Interviewer: What surface does this minibinder cover? The target is a DUF349 domain-containing protein from Corynebacterium, possibly just one domain of it.

Target sequence: MSTDPGTLKDTATRRRREALAQWQHIGAGASACALAKSGVSFPAAKLAEGRVAALGELLRALKKSGSDDPRDHLRETETLRDRWVAERDGGDAGRSRDWEAYRTGGAEELEELAALFAV

Starting binder: SRKLFEVRIQFEVGGKRYAITFPFYAEDRDQILRAGRVQLARFAKDQFNLKRLPDVRPEPAPPSDDPDRFELRYRVRIDGRWYPATALVERVNN

In silico complex, binder last:
């Protein structure tokens, strides 16, 4: 339980760790080669991968900015959220269920994080 | 033994940048190279609505002494043209 609402950065770090655990727990620990070789659709694993990817991207952006201002952190989260949502929503017909889940996982994660820290 | 890595593959087609990121357990760099090749091919097939998995080939990468952070290079064939792609690989913290 967090006693410090602290920072969006700390929450993103914890949630990325949780997304990795989720990915491993649902059996997504198999290598990407094994999944591709079998041709098996595994949207639940890809959704967790999307969460990991989006949170990692955010944390790298926050580090690059060098700002400790919570308003800057939220703004960055909202910018990335908007991009992930646009990519999720901009797909053509015929998109694989795996990559749809991936985009959804990242978009939803950033939506939740932005909402949690909205003023 | 196996370590957990984050693999970020980036490339550009028609002036638009694309990126995918995935976690991957690996014992060595060669396993990551092969995983990245597969993931890039699957992504490109989906992204560009290709009929078959595109040809993806490894390319020479900058040398690195750091086993926890390094770069891999690929080229991917899309609609008859080759596009370079770079994978940035970083060990997930612990």
């Amino acid at each position: 339980m967090s006693t410090d609402p602290g920072t969006l950065k700390d929450t993103a770090t914890r949630r990325r760790r949780e997304a990795l655990a989720q990915w491993q727990h649902i059996g997504a620990g198999a290598s990407a080669c094994a999944l591709a070789k079998s041709g098996v659709s595994f949207p639940a694993a890809k959704l967790a991968e999307g969460r990991v990817a989006a949170l990692g991207e955010l944390l790298r952006a926050l580090k690059k900015s060098g700002s400790d201002d919570p308003r800057d952190h939220l703004r960055e989260t909202e910018t990335l959220r908007d991009r992930w949502v646009a990519e999720r929503d901009g797909g053509d017909a015929g998109r694989s269920r795996d990559w749809e889940a991936y985009r959804t996982g990242g978009a939803e994660e950033l939506e939740e994080l932005a909402a949690l820290f909205a003023v | 033994s196996r370590k957990l890595f984050e693999v970020r593959i980036q490339f550009e087609v028609g002036g638009k940048r694309y990126a995918i990121t995935f976690p991957f357990y690996a014992e060595d760099r060669d396993q990551i190279l092969r995983a990245g090749r597969v993931q890039l091919a699957r992504f490109a097939k989906d992204q560009f609505n290709l009929k078959r998995l595109p040809d993806v080939r490894p390319e020479p990468a900058p040398p690195s002494d750091d086993p926890d952070r390094f770069e891999l290079r690929y080229r991917v064939r899309i609609d008859g043209r080759w596009y370079p792609a770079t994978a940035l690989v970083e060990r997930v913290n612990n």

Designer: A mostly helical one. The binder's first two strands lie across the target's Leu20, Trp23, Glu49 and Ala53, while its first helix meets the target's Trp99, Arg95 and Arg103. All structures and binding effects here are computed, not measured.

Interviewer: With that binder as the parent, the first trial puts glutamine in place of both Glu6 and Phe43. What happens to binding?

Designer: Predicted binding falls sharply. In the parent, Glu6 on the first strand forms salt bridges with the target's Arg16 and Arg60, and Phe43 on the helix rests against the target's Trp99. Glutamine offers neither a charge nor a ring, but the variant cannot be placed reliably, and either loss could be responsible.

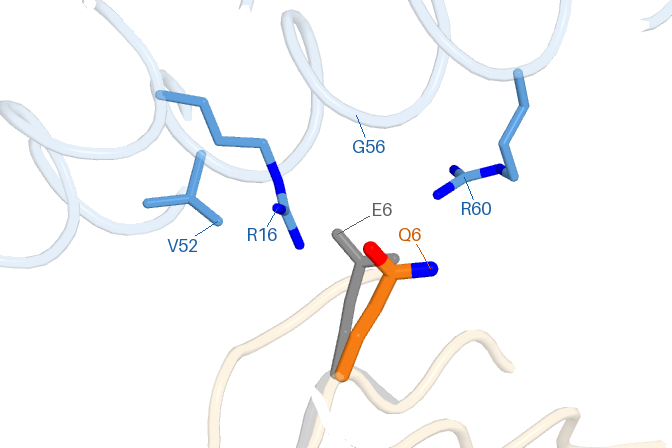
Glutamine in place of Glu6, overlaid on the parent's pose, with the old side chain gray, the new one orange and the target's Arg16, Val52 and Arg60 blue. Dashes in these pictures mark polar contacts in a single prediction; some don't hold up in repeat predictions, and the text doesn't count them.

Interviewer: Would I regret ordering histidine in place of Pro23?

Designer: Probably; modelled binding gets worse. This second-strand proline touches the target's Leu20, Trp23 and Glu49. Histidine keeps the first two, reaches Val52 and makes a backbone hydrogen bond to Glu49. But the binder shifts, and its Glu6 and Asp46 lose salt bridges to the target's Arg60 and Arg95, respectively. The ring may fit only at a cost elsewhere.

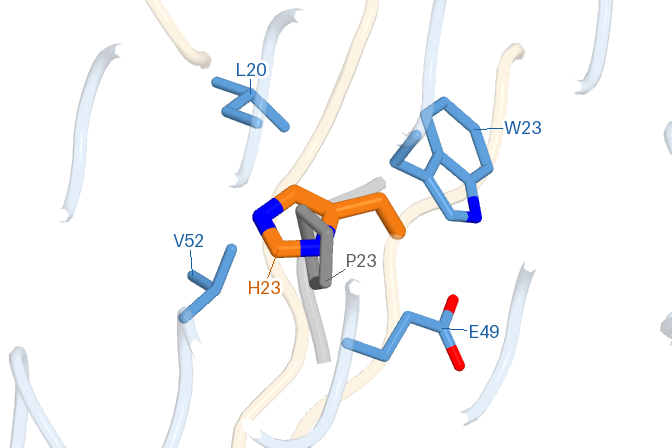
Histidine in place of Pro23, with the target's Leu20, Trp23, Glu49 and Val52.

Interviewer: Take methionine in place of Gln39 and glutamate in place of Asp46. Is the effect on affinity positive, negative or null?

Designer: Negative, by prediction. Both sit on the binder's helix. Methionine trades a hydrogen bond to the target's Lys46 for contact with Trp99. Glutamate keeps the salt bridge to the target's Arg103, but loses the one to Arg95 and a hydrogen bond to the Ser96 backbone. Lost polar pairings at either position could explain it.

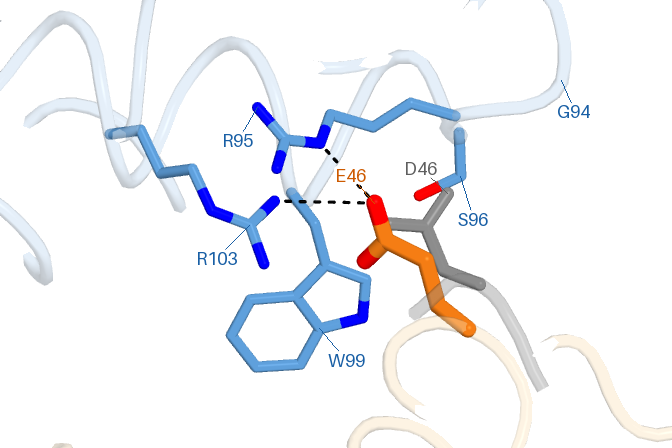
Glutamate in place of Asp46, with the target's Arg95, Ser96, Trp99 and Arg103.

Interviewer: What happens with tyrosine in place of both Pro23 and Asp46?

Designer: Binding is expected to decrease. Tyr23 hydrogen-bonds to the target's Arg16 and reaches Val52, but leaves Leu20. Tyr46 lies against the target's Ser96 and Trp99 without aspartate's salt bridges. The pose shifts, and although the binder's Phe22 now meets Trp99, the added contacts apparently do not repay the losses.

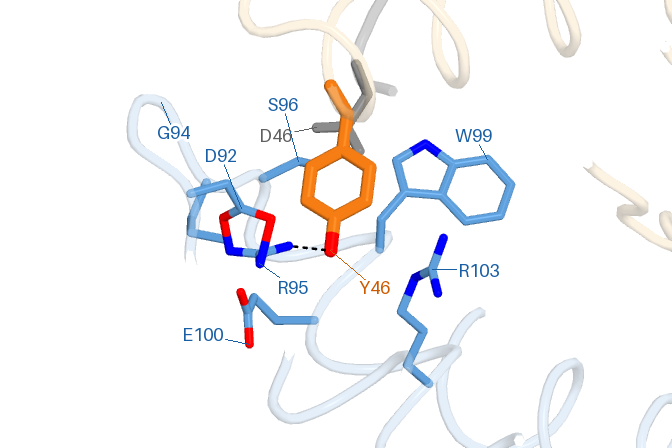
Tyrosine in place of Asp46, with the target's Arg95, Ser96, Trp99 and Arg103.

Interviewer: Would I regret asparagine in place of Tyr25 together with leucine in place of Val38?

Designer: No, predicted binding improves greatly, and this becomes the parent. On the second strand, Asn25 keeps tyrosine's contact with the target's Trp23 but lets go of Gln24. On the helix, Leu38 meets the target's Ser38, where valine met Ala36. The binder's Asp46 also swaps its salt bridge with the target's Arg95 for a hydrogen bond to that residue's backbone. These changes don't readily explain so large a gain, and neither substitution can take sole credit.

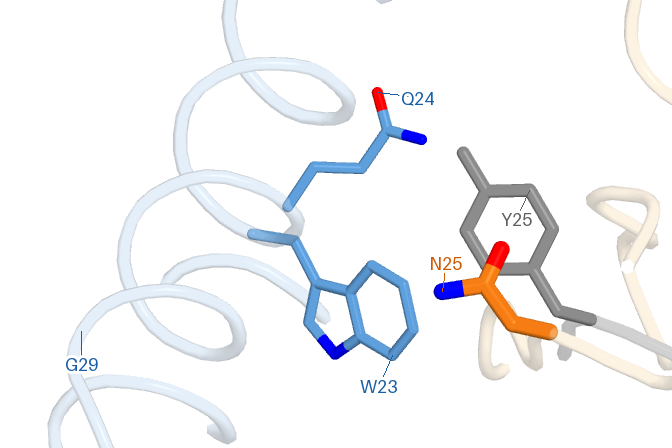
Asparagine in place of Tyr25, with the target's Trp23, Gln24 and Gly29.

Interviewer: Lysine in place of Leu4, with asparagine in place of Thr21: positive, negative or null?

Designer: Strongly negative in the prediction, with no dependable pose. The parent's Leu4, on the first strand, leans on the target's Trp23. Its Thr21 touches the target's Ala53 and makes a backbone hydrogen bond to Tyr102. Lysine brings charge to a nonpolar contact, and asparagine suits strands less well than threonine; either might matter.

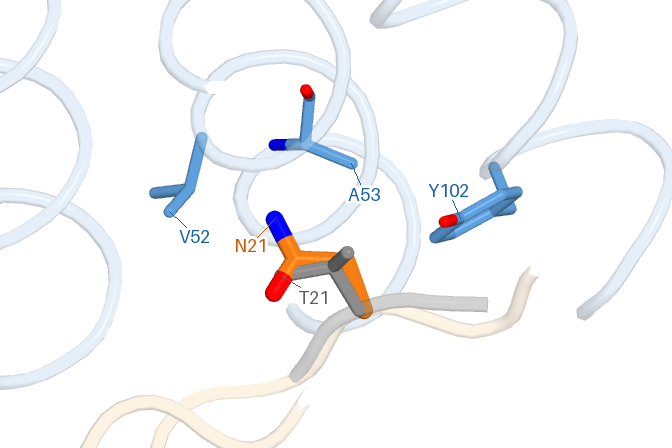
Asparagine in place of Thr21, overlaid on the parent's pose, with the target's Val52, Ala53 and Tyr102.

Interviewer: What does valine in place of Phe43 do to binding?

Designer: Computed binding drops steeply. Valine still touches the target's Trp99, and the binder's Ile20 gains contact with the target's Tyr102. Merely touching the tryptophan seems insufficient: a small branched side chain probably cannot cover it as a broad aromatic ring does.

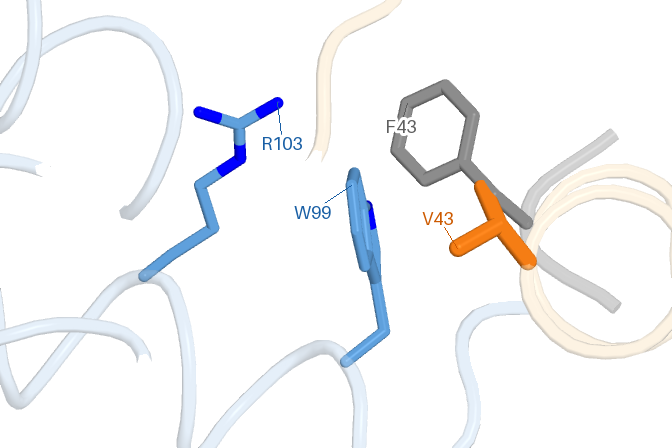
Valine in place of Phe43, with the target's Trp99 and Arg103.

Interviewer: Is phenylalanine in place of Leu4 an order I'd regret?

Designer: Probably; predicted binding weakens. Phenylalanine keeps leucine's contact with the target's Trp23 and adds Gln24, so the contacts alone don't explain the decline. Leucine's shape may simply fit better.

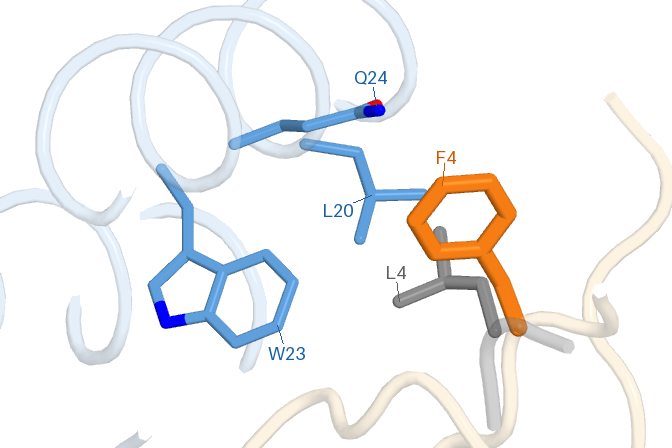
Phenylalanine in place of Leu4, with the target's Leu20, Trp23 and Gln24.

Interviewer: Is the effect of leucine in place of Pro23 positive, negative or null?

Designer: Positive for modelled affinity, and this is the new parent. Leucine retains the target's Leu20, Trp23 and Glu49, adding Val52 and a backbone hydrogen bond to Glu49. The binder's Val92 also reaches that Leu20. Unlike proline, leucine has a backbone NH to donate. Histidine made similar contacts and fared worse, though, so the advantage is probably a flexible, nonpolar side chain that fills the site without displacing the binder.

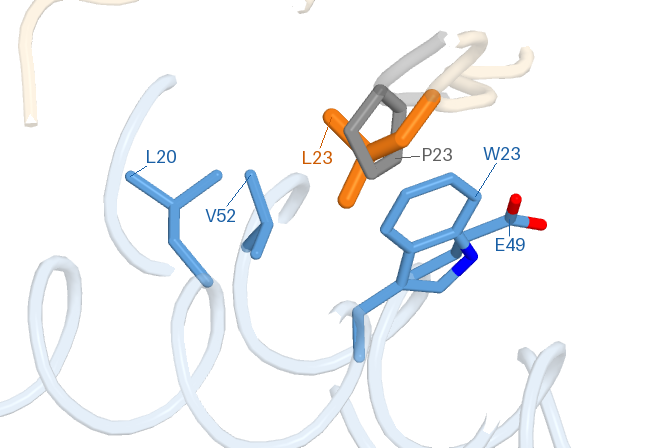
Leucine in place of Pro23, with the target's Leu20, Trp23, Glu49 and Val52.

Interviewer: Suppose alanine goes in place of Leu23. What happens?

Designer: Predicted binding decreases a great deal. Alanine holds only the target's Trp23, losing Leu20, Val52 and Glu49, hydrogen bond included. That suggests an available backbone NH is not enough without a side chain that spans the patch.

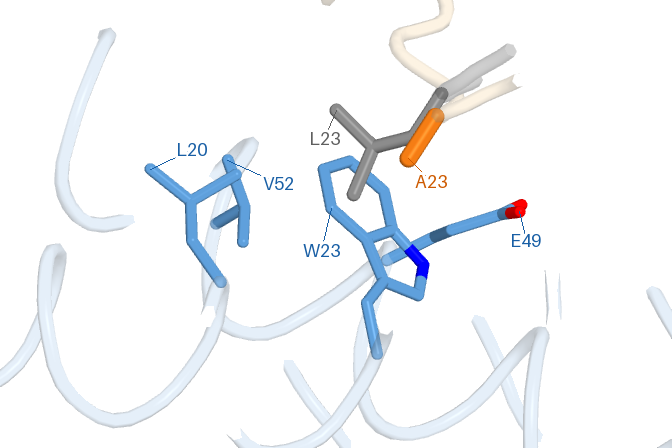
Alanine in place of Leu23, with the target's Leu20, Trp23, Glu49 and Val52.

Interviewer: Would I regret glutamate in place of Asn25?

Designer: Not really; expected binding is about the same, and the parent keeps asparagine. Both touch the target's Trp23, and glutamate adds a hydrogen bond to Gln24. Tyrosine had that bond too, so it appears to be worth little, perhaps because water competes for it.

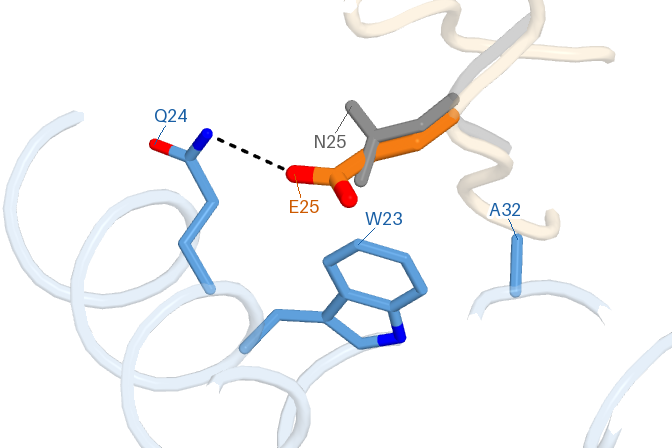
Glutamate in place of Asn25, with the target's Trp23, Gln24 and Ala32.

Interviewer: Which way does affinity go with leucine in place of Asp46 and glutamate in place of Asn94?

Designer: Far down, as computed. Leucine stays beside the target's Ser96 but loses the hydrogen bond to its backbone and the contact with Trp99. At the binder's tail, Asn94 has no lasting partner, and glutamate only grazes the target's Gln24. Losing aspartate is the likelier cause, though this trial doesn't isolate it.

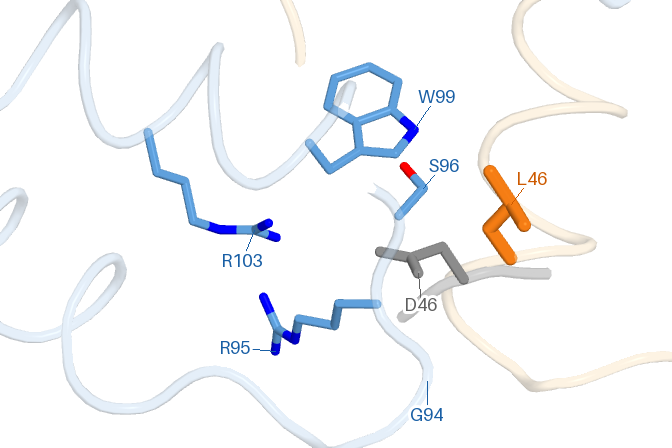
Leucine in place of Asp46, with the target's Arg95, Ser96, Trp99 and Arg103.

Interviewer: What happens to binding with valine in place of Arg42?

Designer: It is predicted to stay roughly level, so the parent stands. This helix arginine forms a salt bridge with the target's Asp98 and a hydrogen bond to the Gly39 backbone. Valine only brushes the target's Ala36 and Trp99, while the binder's Leu38 picks up the target's Cys33. Arginine's bonds may barely repay the cost of immobilizing a long, well-hydrated side chain.

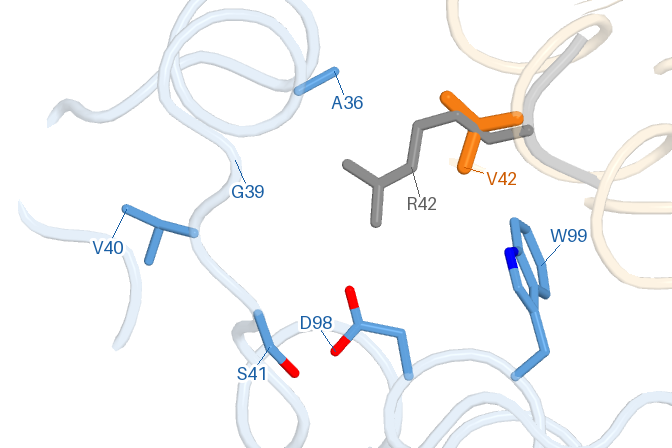
Valine in place of Arg42, with the target's Ala36, Gly39, Asp98 and Trp99.

Interviewer: Would I be sorry to order isoleucine in place of Ala19 with glycine in place of Ile20?

Designer: Probably; modelled binding is much worse. On the second strand, Ala19 skims the target's Tyr102, and its replacement finds no stable partner. Gly20 gives up isoleucine's contact with the target's Trp99 and scarcely reaches Tyr102. The binder's Phe22 gains contacts, but its Asp46 loses the bond to the target's Ser96. Glycine may leave a gap and loosen the strand, although the two effects can't be separated.

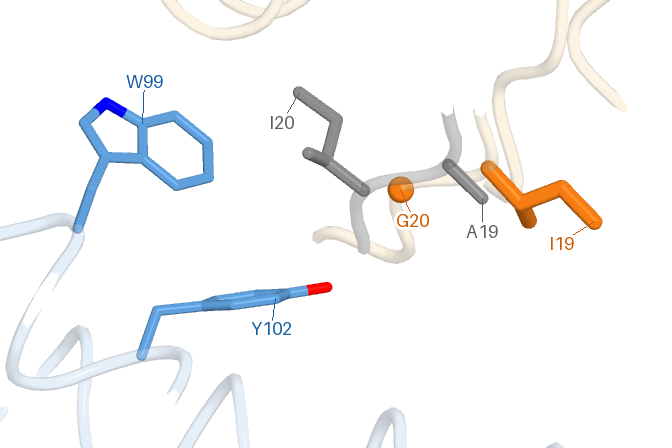
Glycine in place of Ile20 and isoleucine in place of Ala19, with the target's Trp99 and Tyr102.

Interviewer: Phenylalanine in place of Ile20, with serine in place of Arg42: positive, negative or null?

Designer: Positive, by prediction, and both carry forward into the parent. Phe20 lies against the target's Trp99 and Tyr102, where isoleucine met only Trp99. Ser42 exchanges arginine's bonds for packing and a hydrogen bond with that same tryptophan, and the binder's Asp46 regains its salt bridge to the target's Arg95. Enclosing Trp99 more fully plausibly helps, but the credit belongs to the pair.

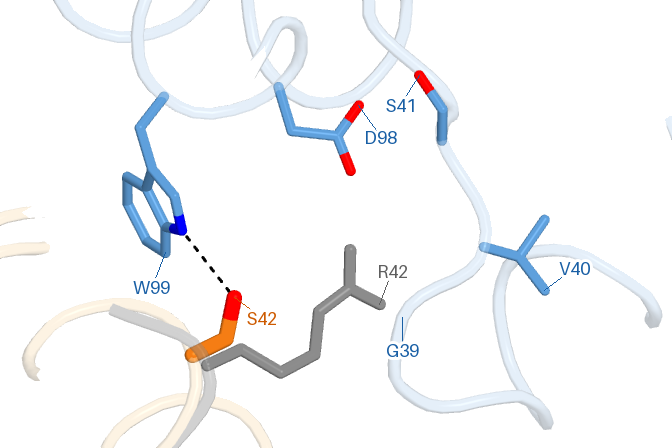
Serine in place of Arg42, with the target's Gly39, Asp98 and Trp99.

Interviewer: What happens with threonine in place of Leu23 and aspartate in place of Ser42?

Designer: Predicted binding decreases. Threonine keeps the target's Trp23 and the backbone bond to Glu49, but no longer reaches Leu20 or Val52. Aspartate still hydrogen-bonds to the target's Trp99, yet brings a negative charge near Asp98. Thinner packing, repulsion or both could be responsible.

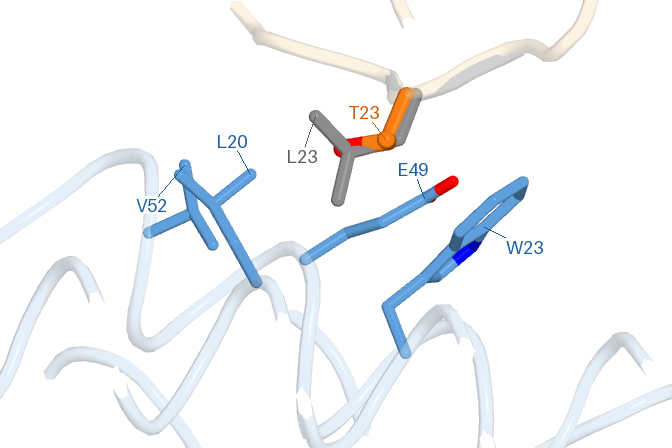
Threonine in place of Leu23, with the target's Leu20, Trp23, Glu49 and Val52.

Interviewer: Which design ranks best overall?

Designer: The one carrying Phe20, Leu23, Asn25, Leu38 and Ser42. Its modelled interface is confident, and it is predicted to bind far better than the start.

Its sequence: SRKLFEVRIQFEVGGKRYAFTFLFNAEDRDQILRAGRLQLASFAKDQFNLKRLPDVRPEPAPPSDDPDRFELRYRVRIDGRWYPATALVERVNN

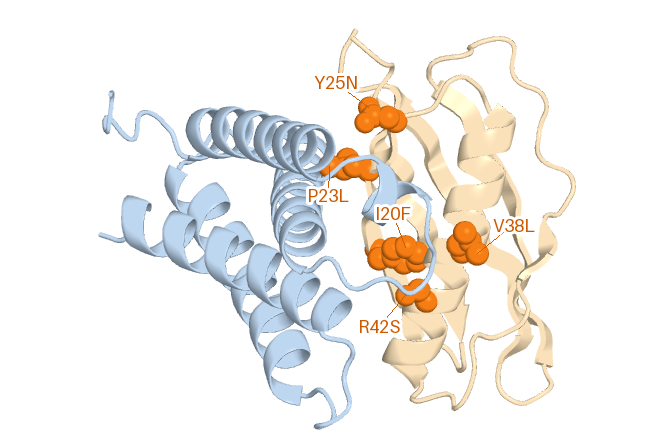
The whole final complex, with the target pale blue, the binder pale orange and side chains that differ from the start as orange spheres.

Interviewer: So what does this target want from a binder?

Designer: The predictions favor well-fitted packing around its two tryptophans. At the target's Trp23, they favor leucine at binder positions 4 and 23, the latter extending to the target's Leu20 and Val52. At the target's Trp99, they favor the binder's Phe43, along with Phe20 and Ser42 as a pair. The binder's Asn25 and Leu38 are likewise favored together, and position 25 also accepts glutamate.

Around that packing, the favored binders keep Glu6 facing the target's Arg16, Thr21 beside the target's Tyr102, and Asp46 among the target's Arg95, Ser96 and Arg103, though the evidence for these comes only from paired substitutions. The predictions argue against a small side chain at binder position 23 or 43 and an aromatic ring at 4 or 23. Less certainly, they also disfavor glycine at 20 and a negative charge at 42, next to the target's Asp98.